Interviewer: The target is the bacterial UPF0102 protein E2O60_00695: MAVNWNQSKGLHYENLAKKYLVQHGLALLKQNYHCRFGEIDLIMLQQEVLCFIEVKYRNSMKFGGAGSAIPVKKQKKIVKTAMFYIAENDRFKQHPVRFDALLIQQQTDRQTTGINWIQSAFYSE

The starting nanobody, numbered sequentially, is: QVQLVQSGGGLVQAGGSLRLSCAASVRVSSIHLVGWYRQAPGKQRELVADIDSDDETSYADSGKGRFTISRDNAKNTVYLQMNRLKPEDTAVYYCHAFILRRGFRAAWGQGTQVTVSS

Predicted starting complex, target first:
Amino acid sequence: MAVNWNQSKGLHYENLAKKYLVQHGLALLKQNYHCRFGEIDLIMLQQEVLCFIEVKYRNSMKFGGAGSAIPVKKQKKIVKTAMFYIAENDRFKQHPVRFDALLIQQQTDRQTTGINWIQSAFYSE
Amino acid sequence: QVQLVQSGGGLVQAGGSLRLSCAASVRVSSIHLVGWYRQAPGKQRELVADIDSDDETSYADSGKGRFTISRDNAKNTVYLQMNRLKPEDTAVYYCHAFILRRGFRAAWGQGTQVTVSS
């Protein structure tokens, strides 16, 4: 099956995010998890913390601007999808849960890629 | 540690109604998302209804129009009202909650049997 250009680009950035997070000690549990409520880009463990990670790519210097936040509607979908994942995987029922964002941005010179890992990007205490 | 205590199950004839209750050991207003799941023997667990902290609800097709999820913050309880019950609704029903308290935690109720006879 041929992968179209947009799918290939998104998978590339998800793989970059995965590699970065593995290098920081996280273990991959699932990539591109889907259910009828939505999807989660990366599900990983940081020690005992079950992390649900949204990967965002920006080809702009406006990553820190108003457009960098995950919209509330998307946040609700991610949380509901995470609840469903945990319901299917009883071993995680006692694990603390965290929702992260991993922002990937093309730098000014277009030859470097900046990565900003925001732990507890939404629904933090 | 959060506990969810369920009640309200039992045996009912087809066409009847039951209301399931799920009482929380923390304030229900601190619960971010509650779902009712069911599991019949030999089948996978399925989500039948859910309600979030803004009282937005959703329903699986199997119970849509017959089941209503609600919560009562004063009683710290989430309800599943089940009307026009069918033998196919026979299952163990579980409530499941995402609680925002020092990070998210999940909690399950103990389960309650619902049996619908023809």

All structures and binding changes here are computed predictions, not observations.

The binder's CDR3 residue Phe98 rests against the target's Val79, Ala82, Met83 and Ile86. Could Phe98→Ile cost it some grip?

Designer: Yes, the predicted grip loosens, and no reliable binding arrangement emerges. Branched isoleucine probably cannot cover this hydrophobic helix face as the ring does.

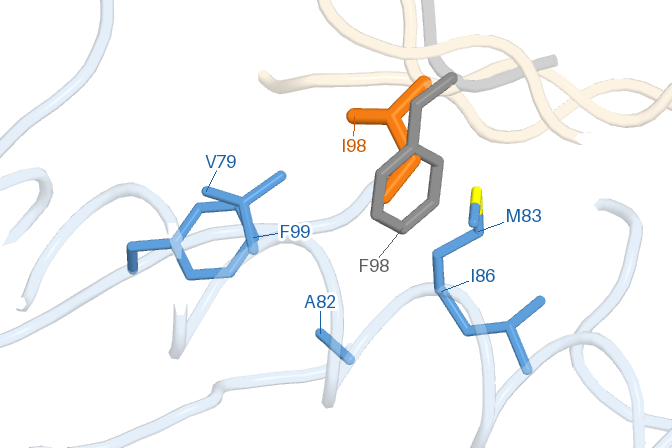
Phe98→Ile beside target Val79, Met83 and Ile86, with the old side chain gray, the new orange and target residues blue. Only one of the repeated predictions is pictured each time, with dashes for its possible hydrogen bonds; the text counts only contacts that most of the models share.

Interviewer: Take Ser58→Asp, Arg101→Gly, Phe104→Trp and Ala106→Leu. On the target, Ser58 hydrogen-bonds to Lys80, Arg101 grazes Glu125, Phe104 meets Val97, Phe99 and Tyr123, and Ala106 brushes Ile86 and Lys93. Stronger or weaker?

Designer: Predicted stronger, making this the baseline. Asp58 forms a salt bridge with target Lys80, Trp104 also reaches Val79, Leu106 covers Met83 and Ile86, and Gly101 makes no lasting contact. Charge pairing and fuller packing may both help, but no mutation is isolated.

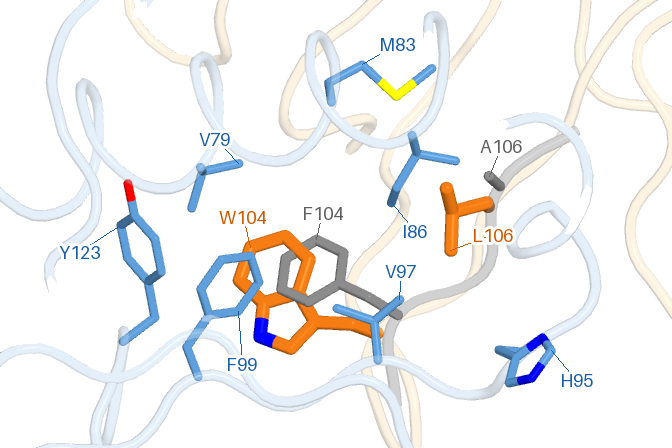
Phe104→Trp and Ala106→Leu among target Val79, Met83, Ile86 and Val97.

Interviewer: Could Asp50→Ser, Phe98→Asp, Leu100→His and Trp104→Tyr boost affinity? Asp50 pairs with target Lys80, Leu100 touches Tyr123, and both rings contact Val79, Val97 and Phe99.

Designer: No, predicted binding falls, and the binder shifts. Ser50 only hydrogen-bonds to target Lys80, Asp98 turns to Tyr123, and His100 and Tyr104 make little contact. These polar replacements seem to abandon the hydrophobic patch.

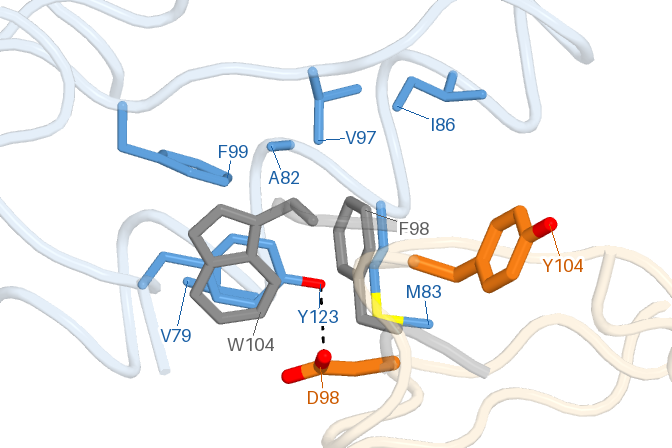
Phe98→Asp and Trp104→Tyr near target Val79, Val97, Phe99 and Tyr123.

Interviewer: Gly103, in CDR3, has no stable target partner. Could Gly103→Leu loosen the grip?

Designer: No, the modelled grip tightens, and this becomes the baseline. Leucine lies against target Val49, Pro96 and Arg98, while the binder's Trp104 gains a backbone hydrogen bond with Val97. It likely buries unused surface and steadies the loop against the target's strand.

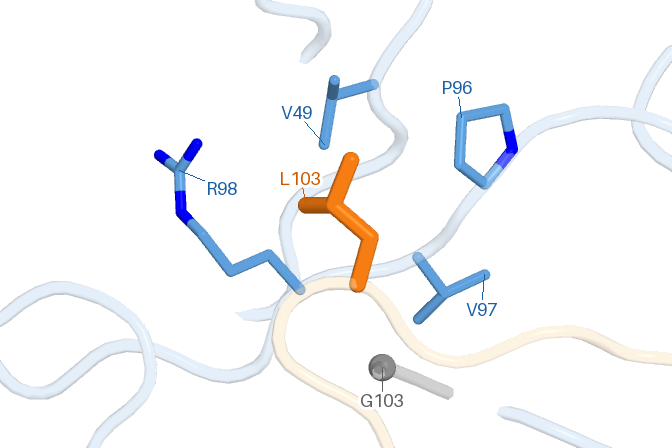
Gly103→Leu beside target Val49, Pro96 and Arg98.

Interviewer: Besides that backbone bond, Trp104 contacts target Val79, Val97, Phe99 and Tyr123. Would Trp104→Lys give a stronger or weaker binder?

Designer: Much weaker, by prediction. Lysine keeps the bond and engages target Tyr123, but loses the other packing. A slender, charged side chain presumably suits this greasy site poorly.

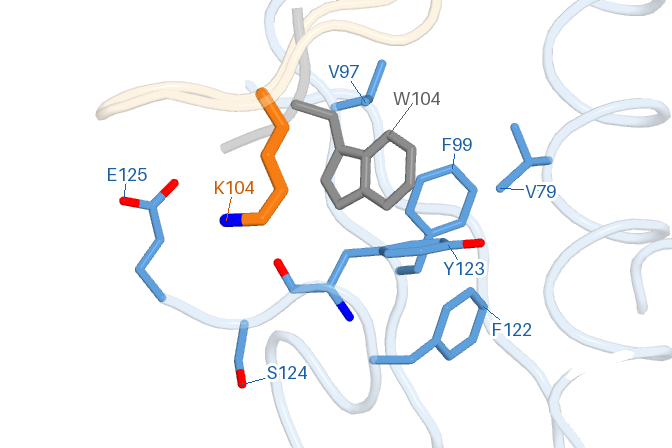
Trp104→Lys near target Val79, Val97, Phe99 and Tyr123.

Interviewer: The binder's Arg105 only skims target Pro96. Could Arg105→Asn improve binding?

Designer: No, computed binding declines. Asparagine finds no lasting partner, and the binder's Arg45 loses its hydrogen bond to target Ala87's backbone. The local contacts don't really explain the drop.

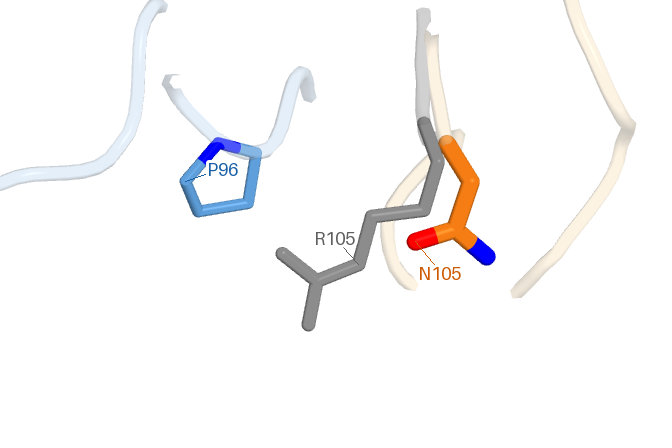
Arg105→Asn beside target Pro96.

Interviewer: Could Trp104→Leu, replacing the ring against target Val79, Val97, Phe99 and Tyr123, cost some grip?

Designer: Yes, the predicted hold weakens, though less than with lysine. Leucine keeps target Val97 and Phe99 but misses Val79 and Tyr123, and the binder's Leu103 loses Val49 and Arg98. Size appears to matter alongside hydrophobicity.

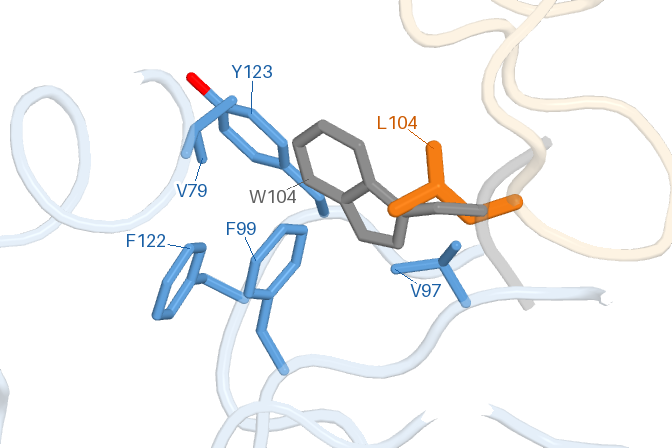
Trp104→Leu among target Val79, Val97, Phe99 and Tyr123.

Interviewer: Consider Asp58→Ser, Leu103→Tyr, Trp104→Tyr and Arg105→Asn. On the target, Asp58 pairs with Lys80, Leu103 and Trp104 cover the patch from Val49 to Phe99, and Arg105 grazes Pro96. Stronger or weaker?

Designer: Far weaker in the model, with the binder repositioned. Ser58 only hydrogen-bonds to target Lys80, Tyr103 keeps just Pro96, Tyr104 hardly reaches Val97, and Asn105 is unengaged. Aromatic character alone seems insufficient.

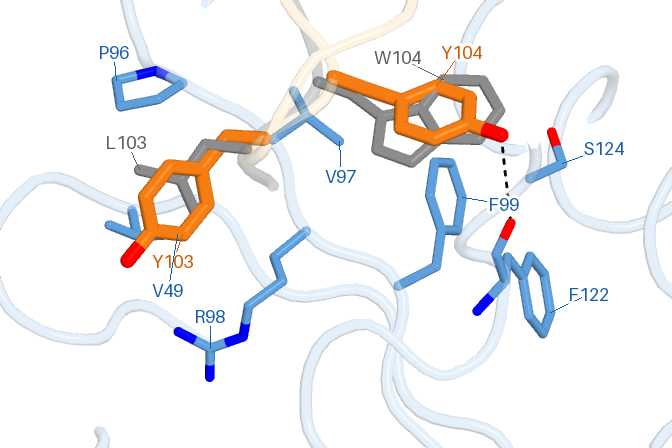
Leu103→Tyr and Trp104→Tyr near target Val49, Pro96, Val97 and Phe99.

Interviewer: Could Asp52→Gln, Asp58→Gln, Phe98→Asp and Arg102→Ser raise affinity? The aspartates pair with target Lys76 and Lys80, Phe98 sits between Met83 and Phe99, and Arg102's backbone bonds to Ser120.

Designer: No, predicted binding drops sharply, leaving no trustworthy placement. Neutralizing the lysines' partners while charging a hydrophobic site could both contribute.

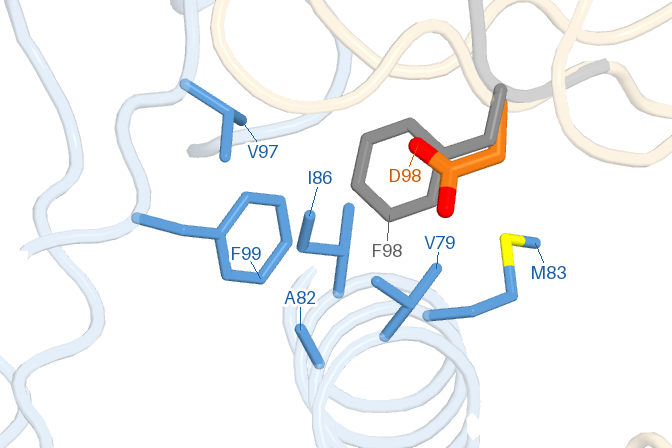
Phe98→Asp, laid onto the earlier design's pose, near target Val79, Met83 and Phe99.

Interviewer: What about Asp52→Tyr, Asp54→Gly, Asp58→Leu and Phe98→Tyr? These aspartates pair with target Lys76 or Lys80, and Phe98 contacts Val79, Met83, Val97 and Phe99. Could the grip suffer?

Designer: Yes, severely by prediction, and the arrangement is uncertain. Lost charge pairing is a plausible cause, so the added hydroxyl at 98 cannot be judged separately.

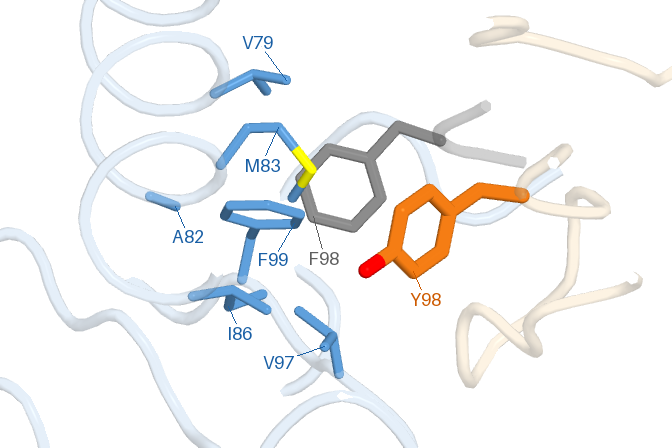
Phe98→Tyr near target Val79, Met83, Val97 and Phe99.

Interviewer: Take Leu33→Ile, Asp54→Glu, Phe98→His and Leu103→Ile. On the target, Leu33 brushes Val79 and Lys80, Asp54 pairs with Lys76, and Phe98 and Leu103 contact Met83 and Pro96 respectively, among others. Stronger or weaker?

Designer: Predicted much weaker, with no dependable fit. Polar histidine is a suspect, but the altered shapes elsewhere could matter too.

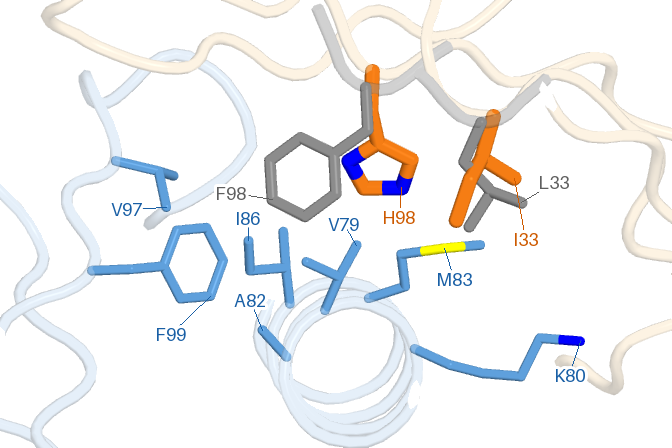
Phe98→His and Leu33→Ile near target Val79, Lys80 and Met83.

Interviewer: Could Arg102→Val, Leu103→Tyr, Arg105→Gly and Leu106→Phe strengthen binding? Arg102 bonds to target Ser120, Leu103 and Arg105 border Pro96, and Leu106 covers Met83 and Ile86.

Designer: No, expected binding falls steeply. Phe106 adds target Ala82 and Val97, but Val102 and Tyr103 disengage, Gly105 merely grazes Val97, and Trp104 loses its backbone bond. Extra packing apparently cannot offset an unseated loop.

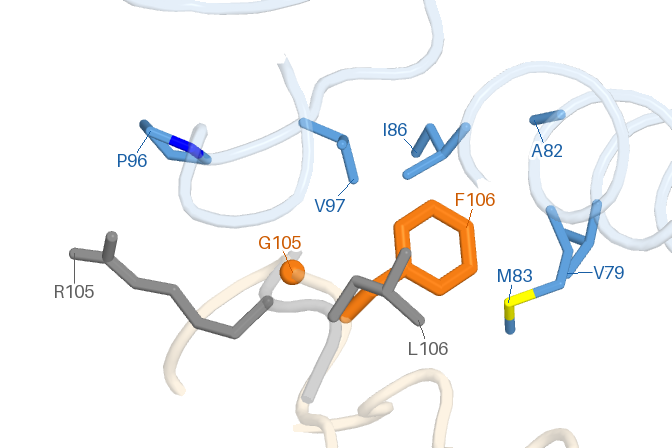
Leu106→Phe and Arg105→Gly near target Met83, Ile86, Pro96 and Val97.

Interviewer: His32, in CDR1, leans on target Tyr123. Could His32→Tyr cost some grip?

Designer: No, the computed grip tightens, and this is the new baseline. Tyrosine contacts target Val79 instead, the binder's Arg102 picks up Tyr123, and Trp104 trades Tyr123 for Phe122. The larger ring may cover the hydrophobic patch's edge better.

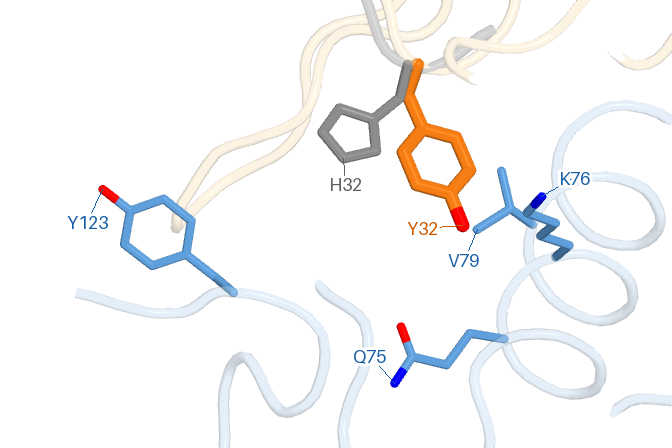
His32→Tyr near target Val79 and Tyr123.

Interviewer: Consider Asp54→Glu, Asp58→Ile, Phe98→Leu and Arg102→Ile. Asp54, Asp58 and Arg102 form salt bridges with target Lys76, Lys80 and Glu125, while Phe98 spans Val79, Met83, Val97 and Phe99. Stronger or weaker?

Designer: Far weaker, as modelled. Glu54 keeps its bridge, but the isoleucines lose theirs despite packing against the target, and Leu98 retains only Met83. Lost charges and thinner packing probably add up.

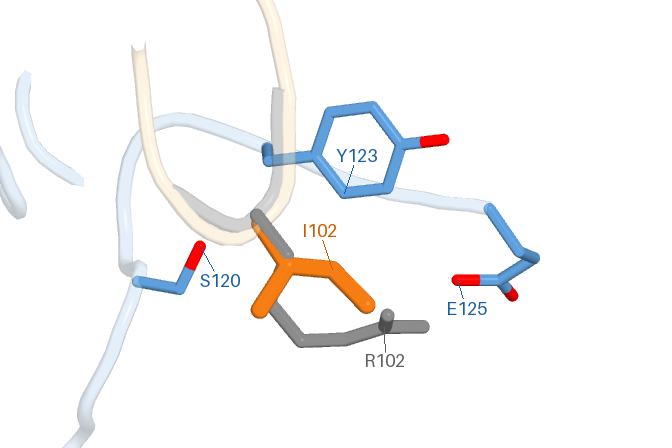
Arg102→Ile near target Ser120, Tyr123 and Glu125.

Interviewer: The binder's Leu33 lies against target Lys80. Could Leu33→Asp boost affinity?

Designer: No, predicted binding weakens. Aspartate meets target Met83 and forms no salt bridge with Lys80. This position seems to prefer a nonpolar side chain, despite the nearby charge.

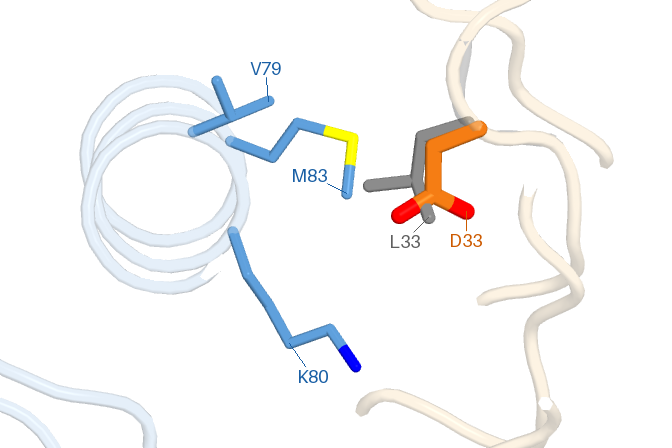
Leu33→Asp near target Val79, Lys80 and Met83.

Interviewer: Which design comes out best?

Designer: The baseline carrying His32→Tyr, Ser58→Asp, Arg101→Gly, Gly103→Leu, Phe104→Trp and Ala106→Leu, confidently modelled and predicted to bind far better than the start: QVQLVQSGGGLVQAGGSLRLSCAASVRVSSIYLVGWYRQAPGKQRELVADIDSDDETDYADSGKGRFTISRDNAKNTVYLQMNRLKPEDTAVYYCHAFILGRLWRLAWGQGTQVTVSS

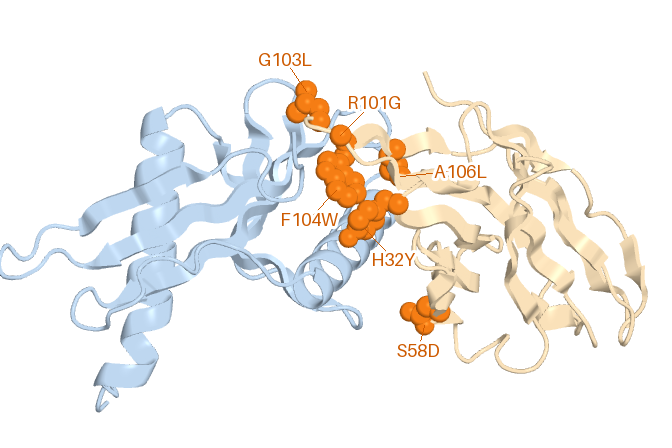
The final complex, target pale blue and binder pale orange, with changed side chains as orange spheres.

Interviewer: What does this target want from a binder?

Designer: The predictions favor large hydrophobic side chains over target Val79, Met83, Ile86, Val97 and Phe99: the binder's Phe98, Trp104 and Leu106, with Tyr32 at the edge. They also favor Leu103 against target Val49 and Pro96, Leu33 against Lys80, and Arg105, for unclear reasons.

Acidic CDR2 residues appear to suit the target's lysines, with Asp52, Asp54 and Glu56 facing Lys76, and Asp50 and Asp58 facing Lys80, although none is tested alone. The predictions argue against removing those acids, shrinking the side chains at 98 or 104, or placing charge at 33 or 104.